User: A tyrosine lies among leucines, isoleucines and a valine on the strands of my target, a DDE-type integrase/transposase/recombinase from Lactobacillaceae, possibly just one domain of it.

Target: HLHDLSGVWQTDITYIQLTNHKWVYLATVLDPEKRKVLGYKIGNTRTAELATSALQMALDKHRKPLIIHSDMGSQYTSAEFNIKCQNYGLKHSYSLKGHPYDNG

Starting nanobody: QVQLQESGGGLVQPGGSLRLSCAASGSTFNVPLMGWYRQPPGKQREWVATIFSNILNLYADSVKGRFAISRDNAKNTVYLQMNDLKPEDTAVYYCNAKHRRSDSWGQGTQVTVSS

Predicted complex (target, then binder):
């Protein structure tokens, strides 16, 4: 039984390019140990709201982690995202800027 | 890294169906974000469909209602069911697995729709 091993979630925003000039953004929250998607949100803009929506979906369905980990993108350094982390008692950990593989 | 191999292409008449498969190897887990692209003769590669985990399927407007993407995580395989095929669907179809740092691509499988 592995129900107590999830203490860290990873969150990220990626994009899916649909045409040369059109894409959508996908925010995800992932359990890195289980390689399992816990939450997601798709949208037309790369915003803090996209990030918090994905996190909220994960929190609604799963027991909260100790740590949420992200890169230093503006959506994750925003007040909106960090207030949500504070409200749930989550520690927010960052990858080093310029090292995208640290947030795998 | 992840290696992708497409299969299931061929020659089919308009209105026909084909099912493409994309088998993934070289990894111990399924990549959550996978998809299909196609390159028509003399044209640039274009997006066809994306599957995110087993949760979300997205389609190009030109194939909505005719194509269905799916996956079987036990087999590490992604599928593209193509129905009501049209001559404009003729292309080399490529499987893609999207990683944060890079993409993995298959070799492609030819689909030809002609009478």
């Amino acid at each position: 039984h592995l129900h107590d091993l999830s203490g860290v979630w990873q969150t990220d925003i990626t994009y899916i390019q649909l045409t040369n000039h059109k894409w959508v953004y996908l925010a995800t929250v992932l359990d890195p140990e289980k390689r399992k998607v816990l939450g997601y949100k798709i949208g037309n803009t790369r915003t803090a709201e996209l990030a918090t929506s994905a996190l909220q979906m994960a929190l609604d369905k799963h027991r909260k982690p100790l740590i949420i980990h992200s890169d230093m993108g503006s959506q994750y350094t925003s007040a909106e995202f960090n207030i949500k982390c504070q409200n749930y008692g989550l520690k927010h950990s960052y990858s080093l800027k310029g090292h995208p593989y640290d947030n795998g | 890294q992840v290696q992708l191999q497409e299969s299931g292409g061929g020659l089919v008449q308009p209105g026909g169906s084909l099912r493409l498969s994309c088998a993934a190897s070289g990894s111990t887990f399924n990549v959550p974000l996978m998809g299909w692209y196609r390159q028509p003769p003399g044209k640039q590669r274009e997006w066809v469909a994306t599957i995110f985990s087993n949760i979300l399927n997205l389609y190009a407007d030109s194939v909505k209602g005719r194509f269905a993407i799916s996956r079987d995580n036990a087999k590490n395989t992604v599928y593209l069911q193509m129905n009501d095929l049209k001559p404009e669907d003729t292309a080399v179809y490529y499987c893609n697995a999207k990683h944060r740092r890079s993409d993995s691509w298959g070799q492609g499988t030819q689909v030809t729709v002609s009478s």

Expert: That is the target's Tyr40, numbering each chain sequentially rather than by an antibody scheme. All structures and binding effects here are computed, and only experiments could confirm them.

User: In the nanobody, take leucine 33 to proline, phenylalanine 52 to leucine, isoleucine 55 to alanine and arginine 100 to isoleucine. The originals touch the target's Ile16, Leu26, Thr28, Val37, Tyr40, Asp12 and Asp71. Does this weaken the interaction?

Expert: Yes, it is predicted to weaken, and no reliable pose emerges. Lost hydrophobic bulk may contribute, but no single substitution can be blamed.

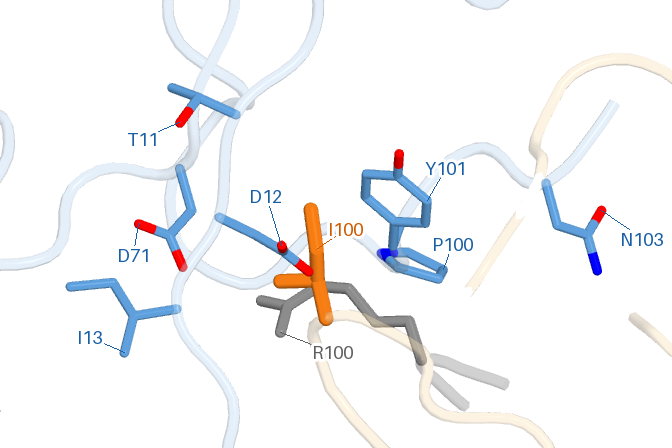
Arginine 100 to isoleucine near the target's Asp12 and Asp71, with the old side chain gray, the new one orange and target residues blue. Throughout, dashed lines are the polar contacts of just the one model drawn; the text counts only contacts that most of the models share.

User: What would you expect from arginine 100 to glycine alone, removing its salt bridges to the target's Asp12 and Asp71?

Expert: Expect roughly unchanged binding. Glycine makes no lasting contact, so those bridges apparently add little. The starting design remains the current lead.

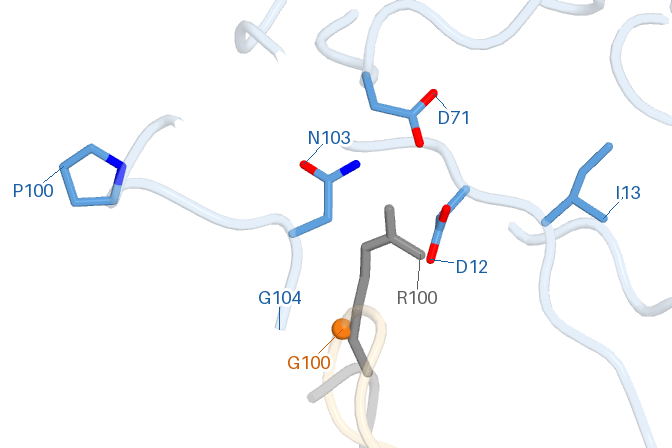
Arginine 100 to glycine near the target's Asp12 and Asp71.

User: Consider phenylalanine 29 to tyrosine, leucine 33 to arginine, serine 53 to alanine and leucine 58 to methionine. The originals respectively meet the target's Arg35, Ile16 and Leu26, Val37 (faintly), and Ile42. True or false: this variant binds about as well as the current lead?

Expert: False; predicted binding is worse, without a dependable pose. Arginine may suit its greasy surroundings poorly, though it is not tested alone.

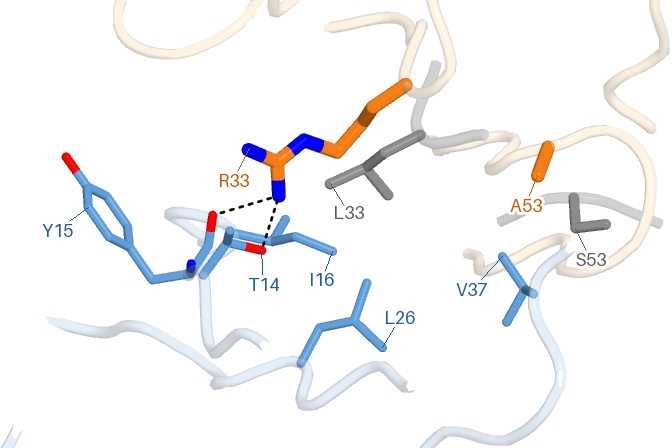
Leucine 33 to arginine and serine 53 to alanine near the target's Ile16, Leu26 and Val37.

User: Next come proline 32 to lysine, phenylalanine 52 to tyrosine, serine 53 to leucine and lysine 98 to glutamine. The first three touch the target's Val37, with Phe52 also against its Leu26, Thr28 and Tyr40, while Lys98 lies on its Tyr15. Weaker grip or stronger?

Expert: Stronger, in the prediction, making this the current lead. The pose shifts: Tyr52 hydrogen-bonds to the target's Thr28, Gln98 to its Tyr15 backbone, and Leu53 reaches its Leu30, while Lys32 has no steady partner. The new hydrogen bonds may help, but credit belongs to the group.

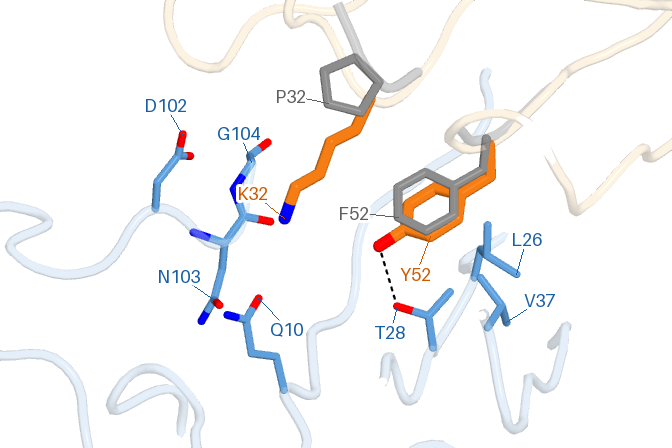
Phenylalanine 52 to tyrosine and proline 32 to lysine near the target's Thr28 and Val37, with the old binder laid onto the new pose.

User: Do lysine 32 to asparagine and leucine 58 to lysine compromise recognition? Lys32 is unengaged, and Leu58 rests on the target's Leu26 and Ile42.

Expert: Yes, predicted recognition suffers badly, and the pose becomes uncertain. Charge in a hydrophobic contact is a plausible cause, although two residues change.

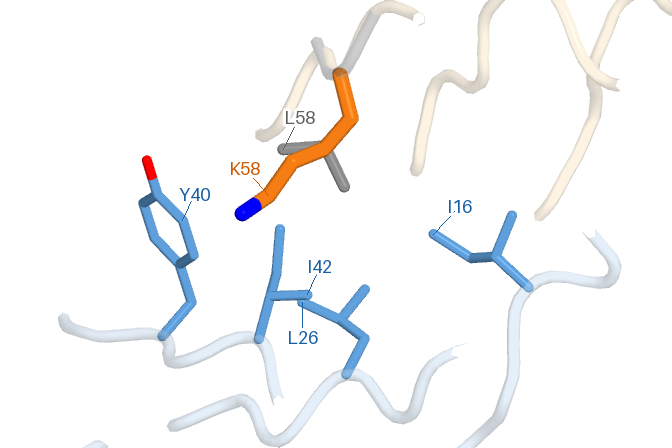
Leucine 58 to lysine near the target's Leu26 and Ile42, with the variant laid onto the earlier pose.

User: Does leucine 58 to glutamate alone, at that same contact, weaken the interaction?

Expert: Yes, severely in the model, again with no reliable pose. The target's Leu26 and Ile42 cannot compensate a buried charge, which probably explains it.

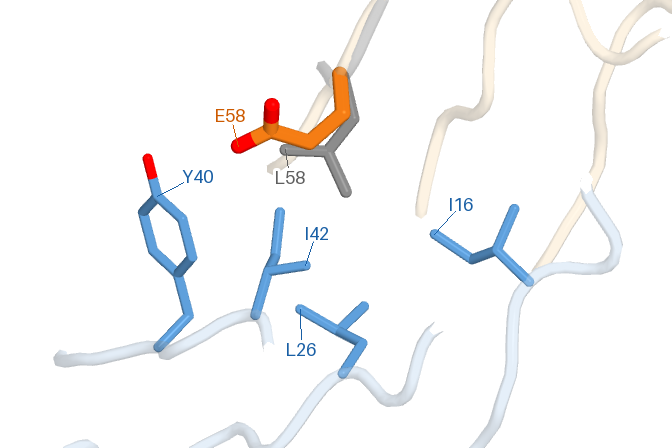
Leucine 58 to glutamate near the target's Leu26 and Ile42, with the variant laid onto the earlier pose.

User: Leu56 sits against the target's Val37 and Tyr40. What would you expect from leucine 56 to valine?

Expert: Expect much weaker binding, with no convincing pose. Valine is hydrophobic too, but it is shorter and branches nearer the backbone, so reach and shape seem to matter.

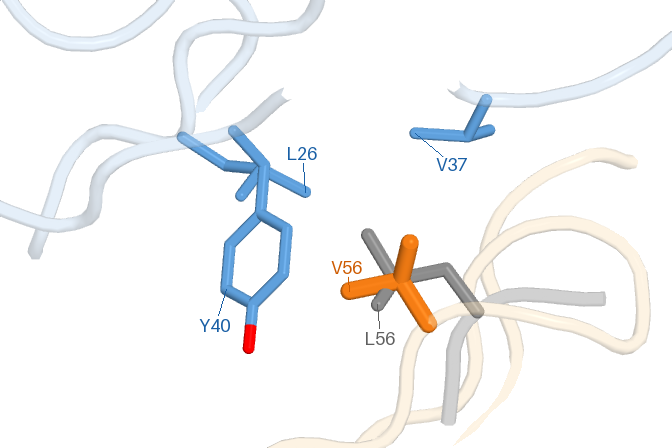
Leucine 56 to valine near the target's Val37 and Tyr40.

User: Gln98 hydrogen-bonds to the target's Tyr15 backbone. True or false: glutamine 98 to asparagine binds about equally?

Expert: True, as modelled, and the current lead stays. The shorter amide only grazes Tyr15, suggesting that this bond is dispensable.

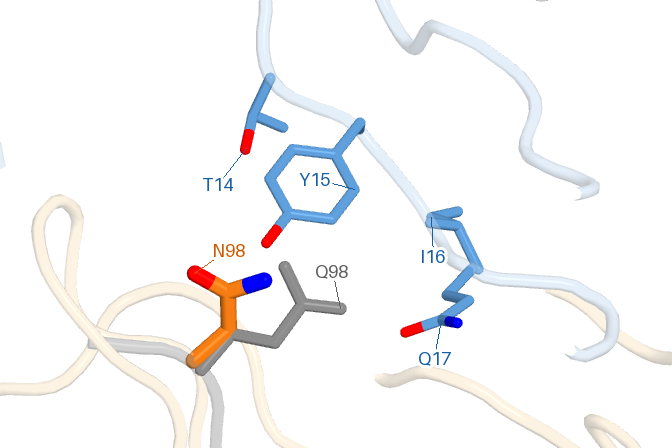
Glutamine 98 to asparagine near the target's Tyr15.

User: Do asparagine 30 to glycine and isoleucine 55 to leucine weaken or strengthen the grip? Asn30 has no stable contact; Ile55 touches the target's Lys36 and Val37.

Expert: They strengthen the predicted grip, and both carry forward. Gly30 stays free, while Leu55 adds the target's Arg35. Leucine may fit better against that stretch of strand, though glycine could contribute.

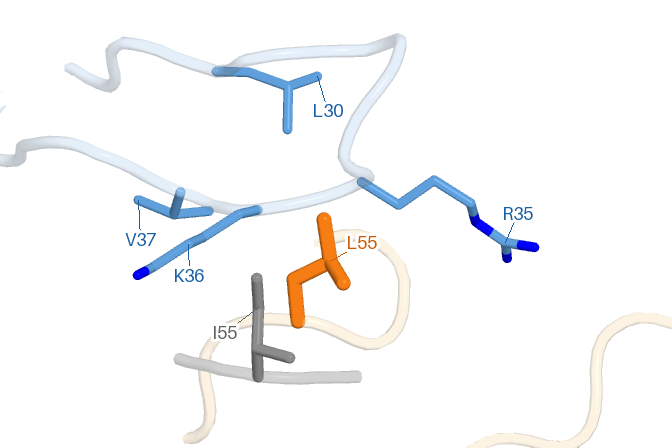
Isoleucine 55 to leucine near the target's Arg35, Lys36 and Val37.

User: Does aspartate 103 to asparagine compromise recognition? The aspartate just brushes the target's Tyr15 and Gln17.

Expert: No, computed recognition improves, and the substitution is kept. Asn103 hydrogen-bonds to Tyr15. A neutral amide can donate as well as accept hydrogen bonds, and may be easier to shield from water.

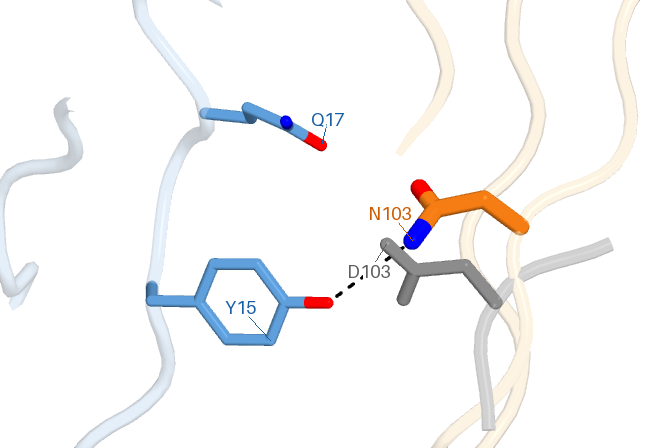
Aspartate 103 to asparagine near the target's Tyr15 and Gln17.

User: Arg100 now has no regular partner. Does arginine 100 to glycine weaken the interaction in this setting?

Expert: No, the modelled interaction is essentially unaffected. Glycine only skims the target's Tyr15, so little seems gained or lost. Arginine stays.

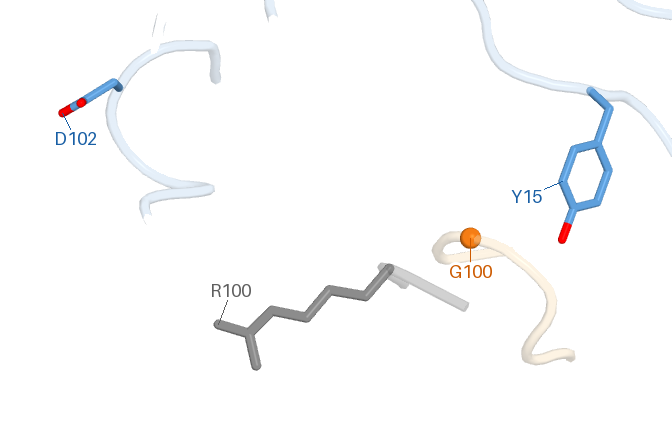
Arginine 100 to glycine near the target's Tyr15 and Asp102.

User: What would you expect from histidine 99 to arginine, where histidine makes no sustained contact?

Expert: Expect similar binding, probably because arginine finds no partner either. The current lead stands.

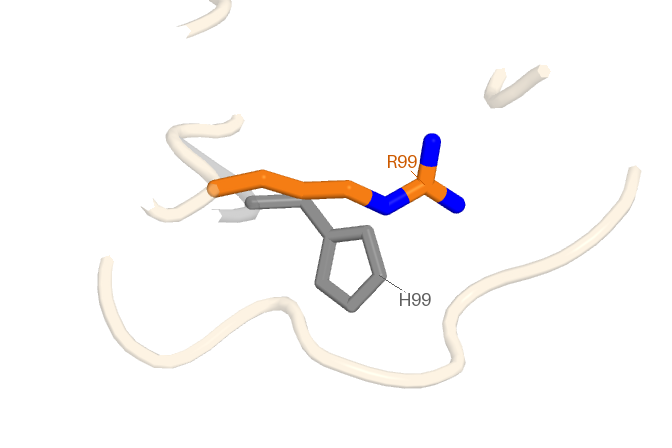
Histidine 99 to arginine, with no target residue close enough to draw.

User: Asn54 also lacks a steady contact. True or false: asparagine 54 to glycine binds about equally?

Expert: False; it is predicted to bind better and becomes the current lead. Gly54 gains no contact, and the binder's Leu33 leaves the target's Thr14, so contacts do not explain it. Glycine may ease the CDR2 turn.

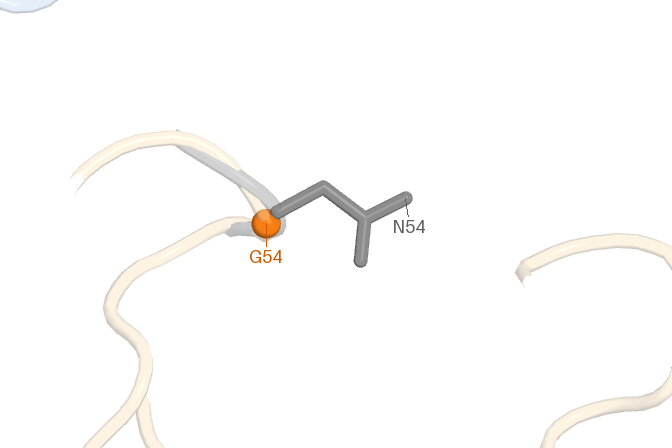
Asparagine 54 to glycine, with no target residue close enough to draw.

User: Take threonine 28 to leucine, phenylalanine 29 to serine, asparagine 57 to proline and histidine 99 to arginine. None of these binder residues now touches the target consistently. Does the grip weaken or strengthen?

Expert: The computed grip strengthens, and all four carry forward. Only Ser29 comes near the target, grazing its Asp102, so contacts offer little explanation. Loop shape might be involved.

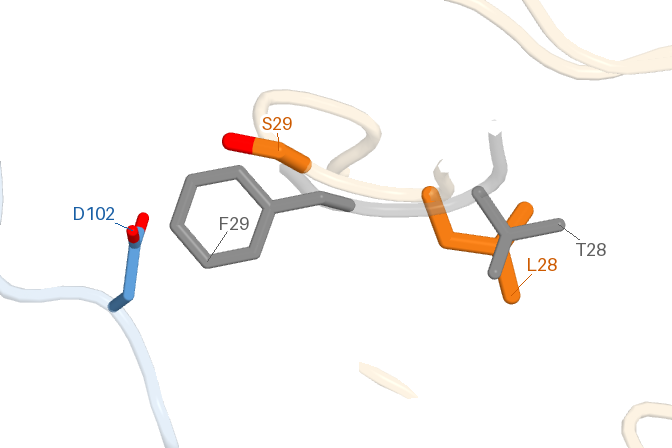
Phenylalanine 29 to serine and threonine 28 to leucine, with the target's Asp102.

User: Do leucine 56 to threonine and leucine 58 to isoleucine compromise recognition? Both leucines touch the target's Tyr40; Leu56 also meets its Val37, and Leu58 its Leu26 and Ile42.

Expert: Yes, predicted recognition falls sharply. The pose moves, Thr56 loses Tyr40 and hardly reaches Val37, and Ile58 loses Ile42. Threonine resembles valine in shape, so poor reach at 56 may again contribute, though isoleucine could share the blame.

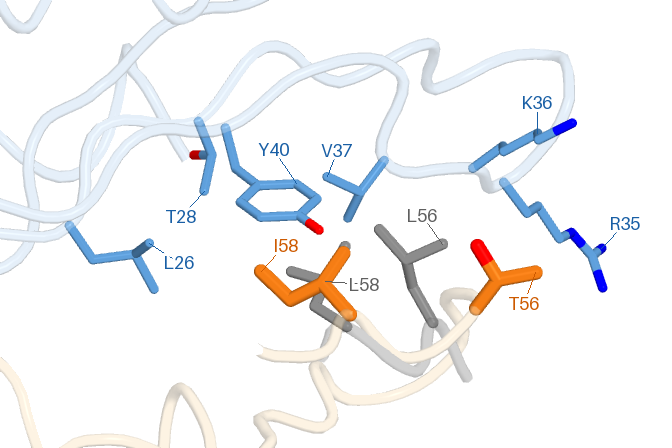
Leucine 58 to isoleucine and leucine 56 to threonine near the target's Leu26, Val37 and Tyr40, with the old binder laid onto the new pose.

User: Consider lysine 32 to leucine, tyrosine 52 to methionine, leucine 53 to asparagine and glutamine 98 to phenylalanine. Lys32 now forms a salt bridge with the target's Asp12. Tyr52 touches its Thr14, Leu26 and Val37 and hydrogen-bonds to its Thr28, Leu53 brushes its Leu30 and Arg35, and Gln98 bonds to its Tyr15 backbone. Does this weaken the interaction?

Expert: Yes, the predicted interaction weakens. In a shifted pose, Phe98 spreads over the target's Thr14, Tyr15, Ile16 and Leu26, and Met52 meets its Val37 and Tyr40, while Leu32 and Asn53 contribute little contact. The salt bridge and both hydrogen bonds vanish, as does a bond from the binder's Tyr37 to the target's Gln17. The new packing apparently cannot make up for those combined losses.

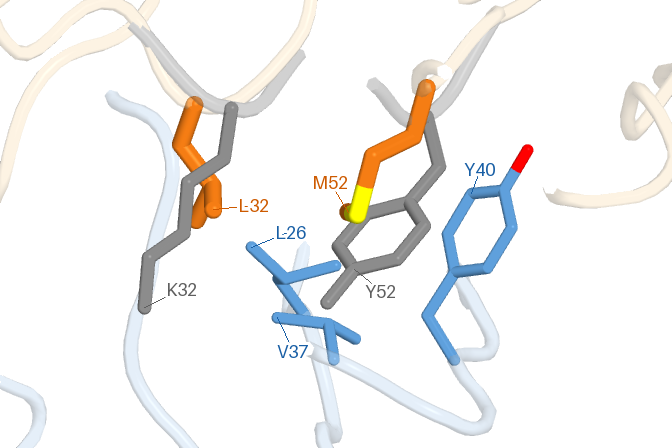
Tyrosine 52 to methionine and lysine 32 to leucine near the target's Leu26, Val37 and Tyr40, with the old binder laid onto the new pose.

User: Which design is best overall?

Expert: The current lead, from the variant that introduces Pro57. It has a confidently modelled interface and is predicted to bind far better than the start.

Final nanobody: QVQLQESGGGLVQPGGSLRLSCAASGSLSGVKLMGWYRQPPGKQREWVATIYLGLLPLYADSVKGRFAISRDNAKNTVYLQMNDLKPEDTAVYYCNAQRRRSNSWGQGTQVTVSS

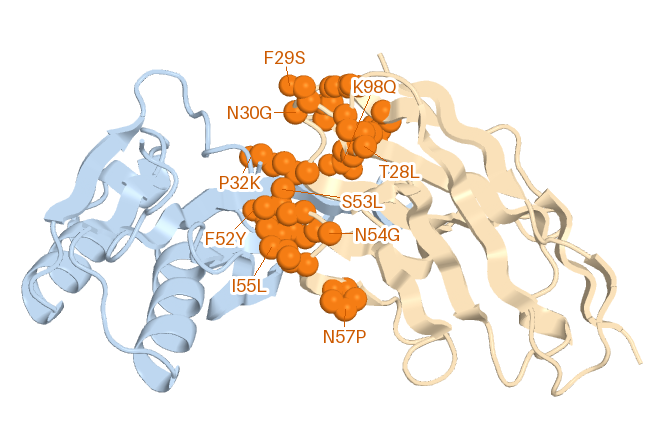
The whole final complex, with the target pale blue, the binder pale orange and side chains that differ from the start as orange spheres.

User: What does this target want from a binder?

Expert: The predictions favor a hydrophobic CDR2 face, with leucines at 55, 56 and 58 covering the target's Leu26, Arg35, Val37, Tyr40 and Ile42. Beside them, Tyr52 combines aromatic packing with a hydrogen bond to the target's Thr28, and glycine suits position 54.

The framework takes part too: the binder's Tyr37, Gln44 and Trp47 meet the target's strand from Ile16 to Thr19. Lys32 pairs with the target's Asp12 and Gln98 with its Tyr15, although neither contact is shown to be essential. Asparagine is preferred to aspartate at 103, while 99 and 100 tolerate the changes tried alone.

Above all, the predictions argue against a charge at 58 or a short, beta-branched side chain at 56.